# Antibody variants against the molybdopterin synthase sulfur carrier subunit

The target is the molybdopterin synthase sulfur carrier subunit from Bacillales: MIKILLFASLQEEIGSDSLLLEDTECTVKEVKNFIESKYPYVDLQQVLTAVNEEFSNEETIVKSGDIVAFLPPVSGG

The starting binder is an antibody Fv: VH: QVQLVQSGAEVKKPGASVKVSCKASGYTFTGDYMHWVRQAPGQGLEWMGYINPVDGKAKYHQNFKDRVTMTRDTSISTAYMELSRLRSDDTAVYYCARTDIPIEDSEILTYWGQGTTVTVSS VL: DIVMSQSPSSLSASVGDRVTITCKSSQSLYLSDLGKNLLAWYQQKPGKSPKLLIYWASSRASGVPDRFSGSGSGTDFTLTISSLQPEDFATYYCQQFVDNRTFGQGTKLEIK

Predicted starting complex, target first:
Amino acid sequence: MIKILLFASLQEEIGSDSLLLEDTECTVKEVKNFIESKYPYVDLQQVLTAVNEEFSNEETIVKSGDIVAFLPPVSGG
Amino acid sequence: QVQLVQSGAEVKKPGASVKVSCKASGYTFTGDYMHWVRQAPGQGLEWMGYINPVDGKAKYHQNFKDRVTMTRDTSISTAYMELSRLRSDDTAVYYCARTDIPIEDSEILTYWGQGTTVTVSS
Amino acid sequence: DIVMSQSPSSLSASVGDRVTITCKSSQSLYLSDLGKNLLAWYQQKPGKSPKLLIYWASSRASGVPDRFSGSGSGTDFTLTISSLQPEDFATYYCQQFVDNRTFGQGTKLEIK
């Protein structure tokens, strides 16, 4: 199980502050692709990503027990 | 309504291959992973692996790793499990199954195919 | 693999009995960051696919009678049927989903 934390507008779009993914090893990119397939109105291309509270990129490996956080970018004025 | 409908029973000889299909309906096929589980006569359930239907990437249990291939065709919402170099102890009912765990606070929903009997005999 | 051991392998009981089935894992199934035990219980009747009874060790699936309950944490788990009914004869499996999925060997419940 991989836990996915959703912040700000992502919570509203998905209707939850978290998701669970039944996977034991994948990349951040694969996590994003899965969520976007399940929720096609959600776009994760520009979100900030943290894995276990460390900022990460799409190539970062995520394993069972890890927590992935997606944070939408801050809008400028 | 969610349904998983599997292909019909198969009789095979040792050394052959079998490919079982699992057609999904009533939900977004790419929305959850598809698992394969088998059950030999009078025995318990044995997990074989899963496929991510979005990219086709699969993870196999070590007992099947060199003989199993899991694939899918998203255009017809169908997952496949192929087991090669069959032995008599591969005689079993083969199930596809998915579990919907998209939201932590939600109920876990599970769906199983009806099972496909594969008999391996000389 | 996380090994799942069920006890007993089989039992016979009468309608109205309280039945207890145990499941022990070789590793803790509790993930503290989730606050959950990643254990499920399934019922399987002859010739049928398995049916989910309990998830998160103690949460009852929709449509499952309240005579079914799950308890336990970490490595030791229990499925209880508080008042056995004729339709409850089946084989019961525990299953972990911390790493891959592994099942217990099953408990066959026969009703006298």
């Amino acid at each position: 199980m991989i836990k996915i934390l959703l912040f700000a507008s992502l919570q509203e779009e998905i209707g939850s502050d978290s998701l669970l993914l039944e996977d034991t090893e994948c990349t951040v990119k694969e996590v994003k692709n899965f969520i976007e397939s399940k929720y096609p109105y959600v776009d994760l291309q520009q979100v900030l990503t943290a894995v276990n509270e460390e900022f990460s990129n799409e190539e970062t490996i995520v394993k069972s027990g890890d927590i992935v956080a997606f944070l939408p970018p801050v809008s400028g004025g | 309504q969610v349904q998983l409908v599997q292909s019909g029973a198969e009789v095979k000889k040792p050394g052959a291959s079998v490919k079982v299909s699992c057609k999904a309906s009533g939900y977004t096929f790419t929305g959850d992973y598809m698992h394969w589980v088998r059950q030999a006569p009078g025995q318990g359930l044995e997990w074989m692996g899963y496929i991510n239907p979005v990219d086709g990437k699969a993870k196999y249990h070590q007992n099947f790793k060199d003989r199993v291939t899991m694939t899918r065709d998203t255009s017809i919402s169908t997952a496949y499990m192929e087991l090669s170099r069959l032995r008599s102890d591969d005689t079993a009912v083969y199930y596809c199954a998915r579990t919907d765990i998209p939201i932590e606070d939600s109920e876990i929903l599970t769906y199983w195919g009806q099972g496909t009997t594969v008999t391996v005999s000389s | 693999d996380i090994v799942m051991s069920q006890s007993p392998s089989s039992l016979s009981a009468s309608v109205g009995d309280r039945v207890t089935i145990t499941c022990k894992s070789s590793q803790s199934l509790y993930l503290s960051d989730l606050g959950k035990n990643l254990l499920a219980w399934y019922q399987q009747k002859p010739g049928k696919s398995p049916k989910l009874l309990i998830y998160w060790a103690s949460s009852r699936a929709s449509g499952v009678p309240d005579r079914f309950s799950g308890s336990g944490s970490g490595t030791d788990f229990t499925l209880t049927i508080s008042s056995l009914q004729p339709e409850d004869f089946a084989t019961y499996y525990c299953q972990q989903f911390v790493d891959n999925r592994t099942f217990g060997q099953g408990t066959k419940l026969e009703i006298k």

The site spans target strand residues K3, S18 to L21 and I67, a helix bearing E30, N33, F34, S37 and K38, and loop residues M1, S16, E22 to T24, S64 and G65. HC and LC denote the binder's heavy and light chains, and numbering is sequential along each chain. All structures and effects on binding are computed rather than measured, with each outcome reflecting how a predicted interface scores. Every variant is built on and compared with the best design so far, called the incumbent.

## Variant 1: HC P102F

HC P102, in CDR-H3, only grazes target S18, L19, K38 and Y39. With phenylalanine here, the variant scores below the starting design and is set aside. Its position on the target cannot be modelled reliably. Proline may hold the loop in a useful shape, or the aromatic ring may need more room than the site offers.

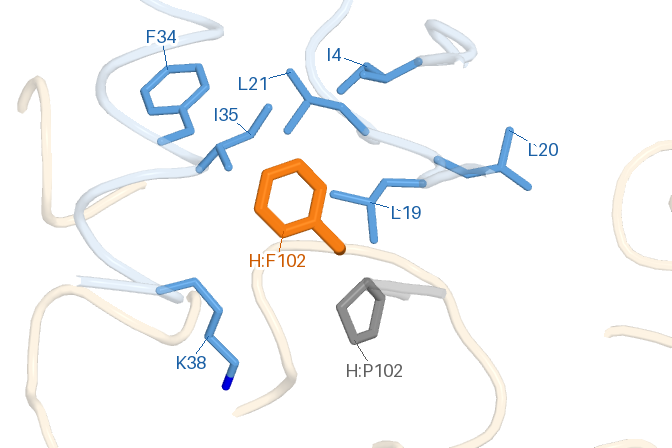
HC P102F, with the old side chain gray, the new one orange, and target residues including L19, L20, F34 and K38 blue. In every panel, a dashed line is a polar contact in that particular model; some don't hold up in repeat predictions, and the text doesn't count them.

## Variant 2: LC D99L

Leucine replaces a CDR-L3 aspartate that makes only marginal contact with target T24. The modelled interface deteriorates sharply, and aspartate stays. No dependable pose emerges, and the slight original contact does not explain so large a loss.

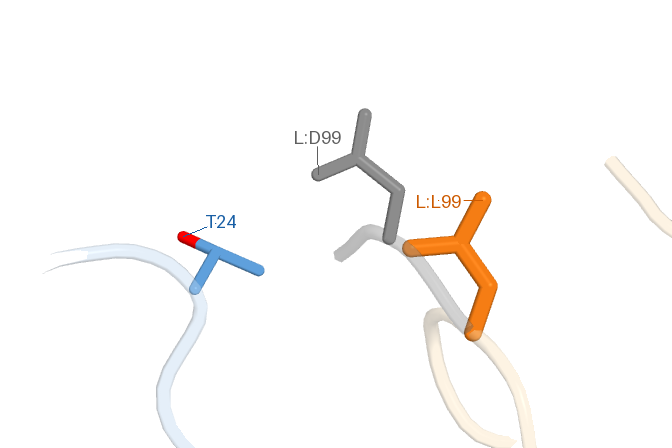
LC D99L beside target T24.

## Variant 3: LC R101Q

LC R101, also in CDR-L3, forms a salt bridge with target E22. The glutamine variant is far inferior by the score and is dropped. Its contacts are uncertain, but a shorter, neutral side chain probably cannot replace arginine as a partner for the carboxylate.

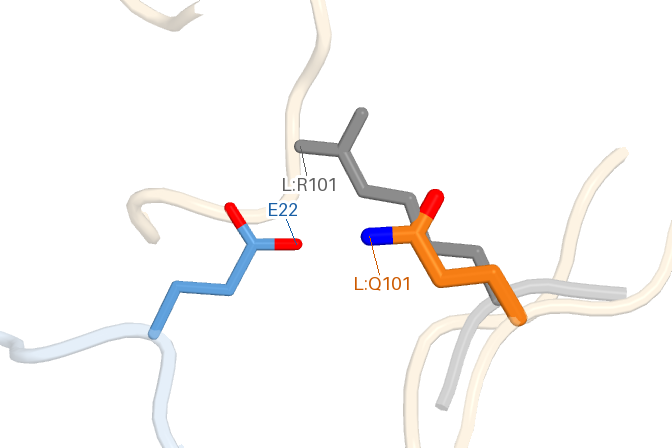
LC R101Q, overlaid on the incumbent's pose, with target E22.

## Variant 4: HC E104S

HC E104 in CDR-H3 forms a salt bridge with target K3, hydrogen-bonds to target S18 and rests against target L20. Serine scores far below it, so glutamate remains. The new pose is unresolved. Serine lacks the charge, and likely the reach, to engage these strands in the same way.

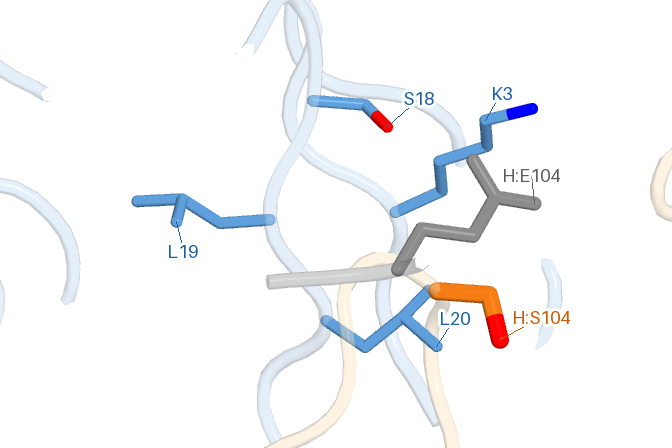
HC E104S, overlaid on the incumbent's pose, with target K3, S18, L19 and L20.

## Variant 5: HC Y33N

In CDR-H1, HC Y33 lies against target L21, E22, D23 and F34 and hydrogen-bonds to that same D23. A change to asparagine makes the modelled interface deteriorate greatly and is rejected. No trustworthy pose results. A small amide can still form hydrogen bonds, but presumably cannot supply the broad packing surface of the ring.

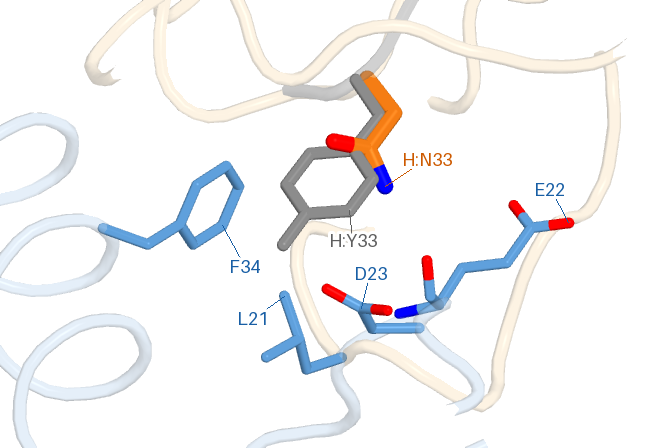
HC Y33N, overlaid on the incumbent's pose, with target L21, E22, D23 and F34.

## Variant 6: HC T99R

HC T99 in CDR-H3 just brushes target E22, and arginine introduces a positive charge near that acid. The variant scores far below the incumbent and is discarded. Its placement is uncertain. One possible reason is crowding, since LC R101 already pairs with target E22.

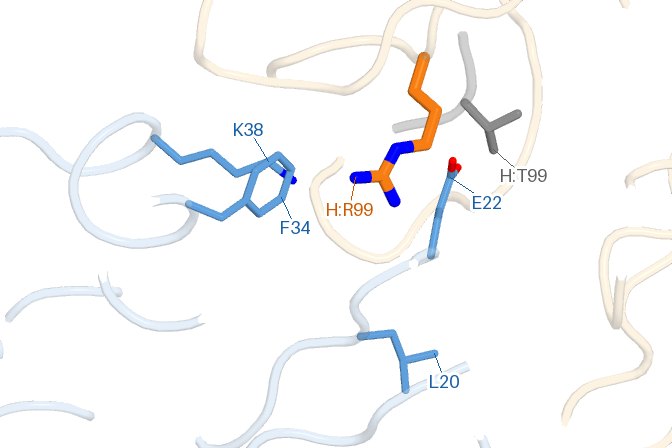
HC T99R with target L20, E22, F34 and K38.

## Variant 7: HC K57Y

Tyrosine replaces the CDR-H2 lysine that forms a salt bridge with target E30. The result is inferior by the score, and lysine is retained. There is no reliable pose to inspect, but losing the positive charge may both remove an attraction and leave the repulsion between HC D55 and target E30 uncompensated.

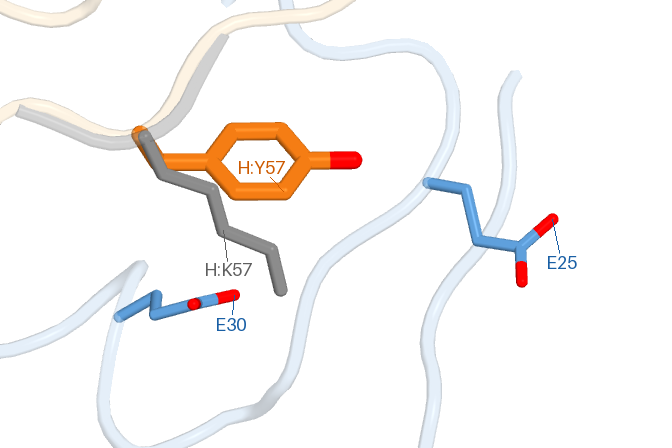
HC K57Y with target E25 and E30.

## Variant 8: LC D33S

LC D33 in CDR-L1 touches target I67 and uses its backbone to hydrogen-bond to target K3. With serine, the modelled interface improves, and this variant becomes the incumbent.

Serine hydrogen-bonds to the backbone of target G65 and fits against target G65 and I67. LC L31 also gains contact with target G65, while LC L38 loses target M1 and LC V98 loses its backbone bond to target S64. A plausible advantage is that a neutral hydroxyl can donate a hydrogen bond to a backbone carbonyl, whereas a carboxylate cannot.

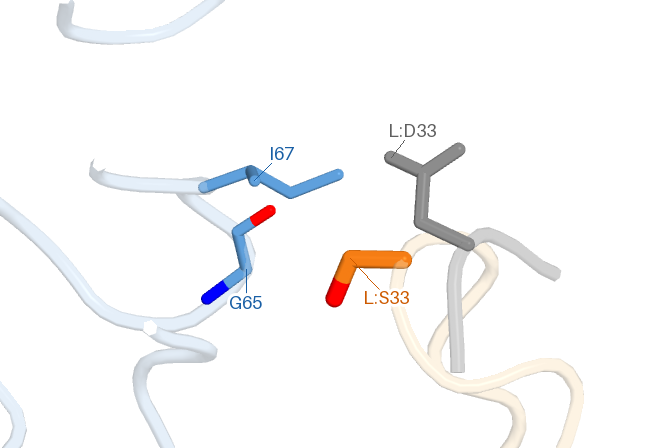
LC D33S with target G65 and I67.

## Variant 9: HC Y50K

HC Y50 in CDR-H2 hydrogen-bonds to target D23. Lysine here is far inferior by the score and is not kept. It bonds instead to the backbone of target E22, and HC Y33 loses its packing against target D23. Gains elsewhere, including a bond from LC D99 to target T24, do not compensate. The tyrosine ring may help organize the binder around this acidic loop in a way that flexible lysine cannot.

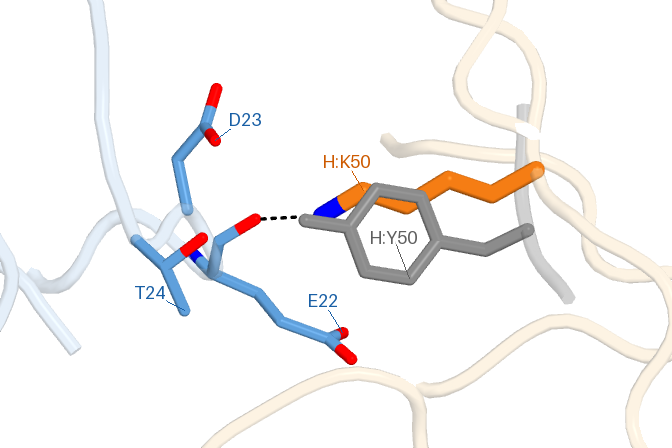
HC Y50K with target E22, D23 and T24.

## Variant 10: LC S33E

Glutamate replaces the serine that bonds to the target G65 backbone and touches target G65 and I67. The variant scores below the incumbent, so serine stays. Glutamate preserves the packing, and backbone bonds to target K3 and S64 return. However, the bond to target G65 disappears, as does one between HC H35 and target E22. Both acids now trail serine, suggesting that a carboxylate suits this spot poorly.

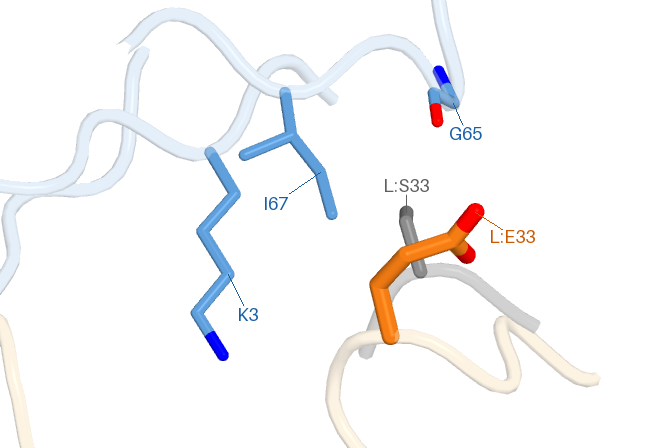
LC S33E with target K3, G65 and I67.

## Variant 11: HC D32V

HC D32 in CDR-H1 forms a salt bridge with K38 on the target helix. When valine takes its place, the modelled interface deteriorates severely, and the change is dropped. The pose becomes uncertain. A likely cost is that the target lysine faces a nonpolar group instead of an opposite charge.

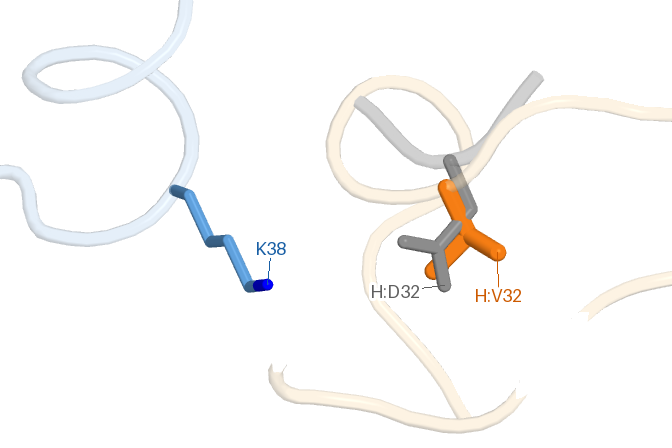
HC D32V beside target K38.

## Variant 12: HC I103L

In the incumbent, HC I103 of CDR-H3 skims target S16, S18, L19 and L20. Its isomer leucine scores about level and is not adopted. Leucine settles against target S16, and backbone bonds form from LC S33 to target K3 and from LC V98 to target S64, while LC S33 loses packing against target G65. These rearrangements appear to offer no net benefit.

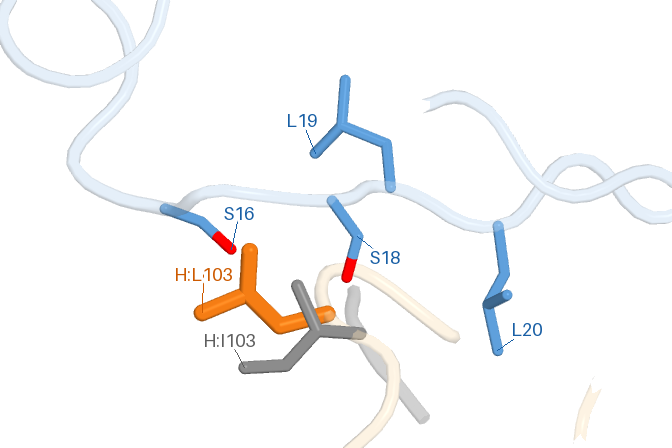
HC I103L with target S16, S18, L19 and L20.

## Variant 13: HC I103T

The same lightly engaged isoleucine now becomes threonine, which is also beta-branched but smaller and polar. This variant is superior by the score and takes over as incumbent. Threonine only grazes target S16, S18 and L20, and HC I101 loses its packing against target L20, so the contacts do not explain the gain. A hydroxyl may simply suit a partly exposed position near two target serines.

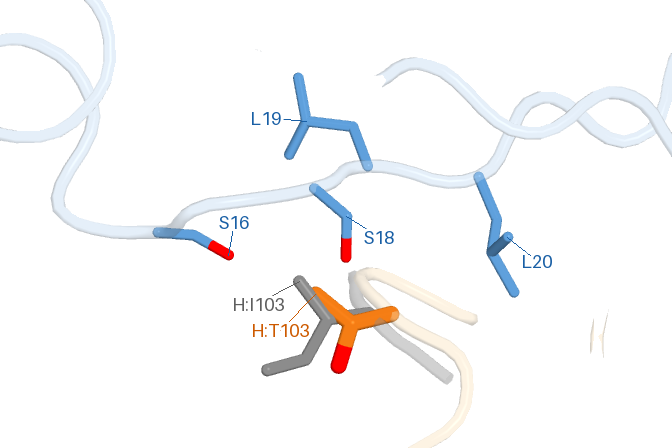
HC I103T with target S16, S18, L19 and L20.

## Variant 14: LC L31K

LC L31 in CDR-L1 rests against target G65. Lysine scores far below leucine, leaving the incumbent in place. No pose can be assigned with confidence. Leucine may cover the backbone at this glycine, where a charged group would be costly to withdraw from water.

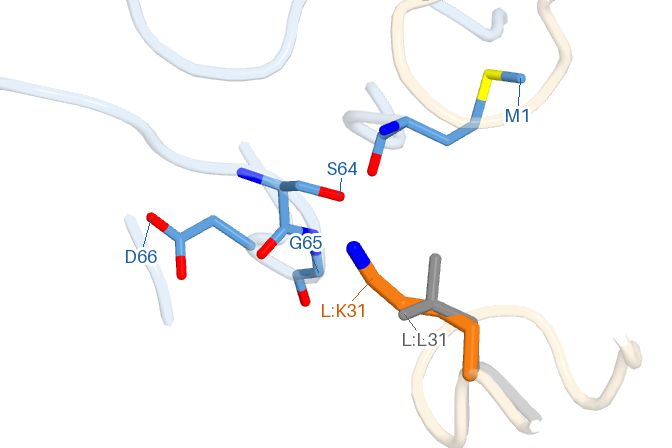
LC L31K, overlaid on the incumbent's pose, with target M1, S64, G65 and D66.

## Variant 15: LC S33N

Asparagine replaces LC S33, which bonds to the target G65 backbone and touches target I67. The score is essentially unchanged, and serine is retained. Asparagine hydrogen-bonds to the backbones of target M1, G65 and D66, bonds through its own backbone to target K3, and contacts target G65 and I67. The added bonds may only repay the cost of displacing water from the polar groups.

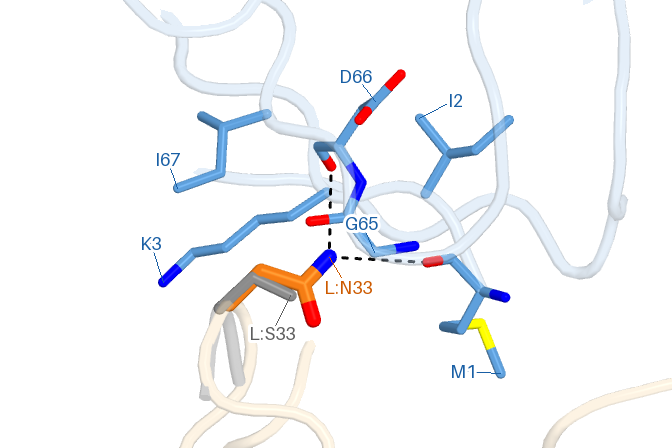
LC S33N with target M1, K3, G65, D66 and I67.

## Variant 16: LC S33Q

Glutamine puts a longer amide in place of the same serine beside target G65 and I67. It scores on a par with the incumbent, which again stands. Glutamine keeps the bond to the target G65 backbone, packs against both residues and adds a backbone bond to target K3. Serine and both amides share the bond to target G65 that both acids lack, which points to neutral hydrogen-bond donation mattering more than length.

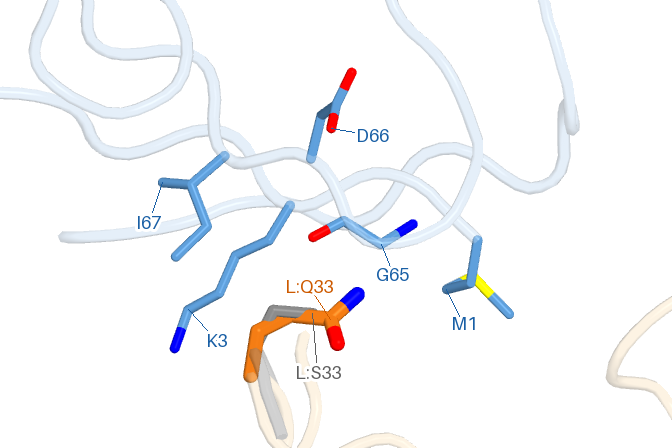
LC S33Q with target M1, K3, G65, D66 and I67.

## Variant 17: HC N52K

HC N52 in CDR-H2 makes only glancing contact with target F34. The lysine variant scores above the incumbent and replaces it.

Lysine lies against target D23 and forms a salt bridge with it. HC Y33 gains a bond to the target E22 backbone, HC T30 a backbone bond to target S37, and HC I101 contact with target M1. In exchange, HC Y50 loses its bond to target D23, and HC Y33 and V54 lose packing against target L21 and F34, respectively. The new charge pair probably helps outweigh these losses.

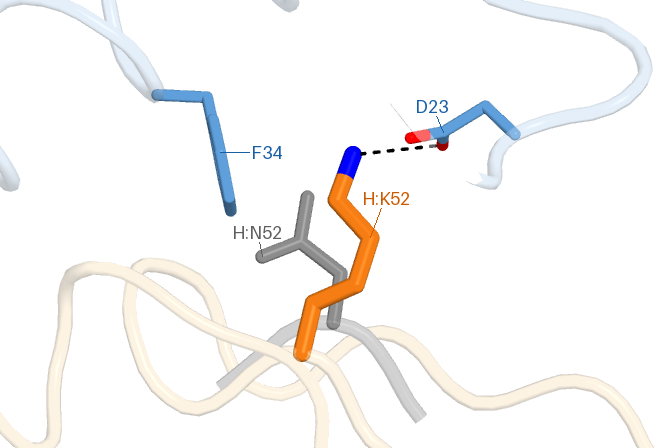
HC N52K with target D23 and F34.

## Variant 18: LC V98Y

LC V98 in CDR-L3 sits at the fringe of target M1, T24 and S64. Tyrosine leaves the score about where it was and is not carried forward. It merely brushes target S64. Elsewhere, HC D32 regains its salt bridge with target K38, HC K52 and V54 contact target F34, and HC I101 loses target M1. The larger ring seems to find little surface to use.

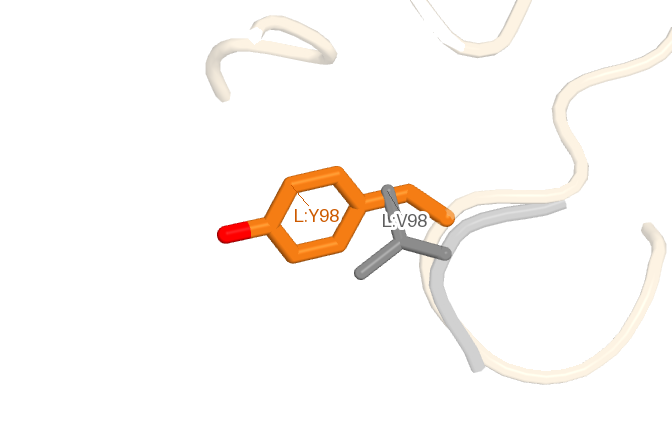
LC V98Y, with no target residue close enough to be drawn.

## The final design and what the target wants

The best design is variant 17, which carries LC D33S + HC I103T + HC N52K. It scores far above the start, and its interface is predicted with confidence.

Its sequence is: VH: QVQLVQSGAEVKKPGASVKVSCKASGYTFTGDYMHWVRQAPGQGLEWMGYIKPVDGKAKYHQNFKDRVTMTRDTSISTAYMELSRLRSDDTAVYYCARTDIPTEDSEILTYWGQGTTVTVSS VL: DIVMSQSPSSLSASVGDRVTITCKSSQSLYLSSLGKNLLAWYQQKPGKSPKLLIYWASSRASGVPDRFSGSGSGTDFTLTISSLQPEDFATYYCQQFVDNRTFGQGTKLEIK

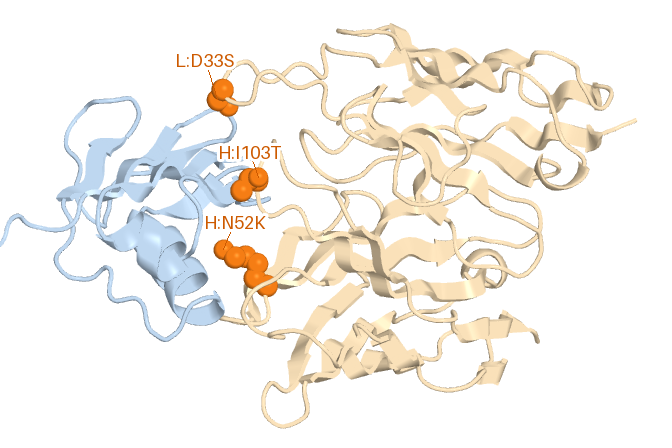
The final complex, with the target pale blue, the binder pale orange and the side chains that differ from the start as orange spheres.

The predictions favor complementary charges at particular positions: LC R101 for target E22, HC K52 for target D23, HC K57 for target E30 and HC E104 for target K3. They also favor aspartate over valine at HC 32, although its salt bridge with target K38 is absent from the final model.

For packing, they favor the aromatic HC Y33 against target E22, D23 and F34, and the nonpolar LC L31 against target G65. HC I101 and LC L34, L38, W56 and F97 together cover target M1 and L20, though no variant tests them. LC 33 is best served by a neutral hydrogen-bond donor, whether serine, asparagine or glutamine, and HC 103 by threonine over isoleucine or leucine.

The predictions disfavor acids at LC 33 and positive charges at HC 50, HC 99 or LC 31, so a nearby target acid is not enough to justify a basic side chain. They also favor keeping HC P102, whose backbone bonds to that of target L20 in the final model, and LC D99. Both initially make little contact, yet neither tolerates the replacement tried.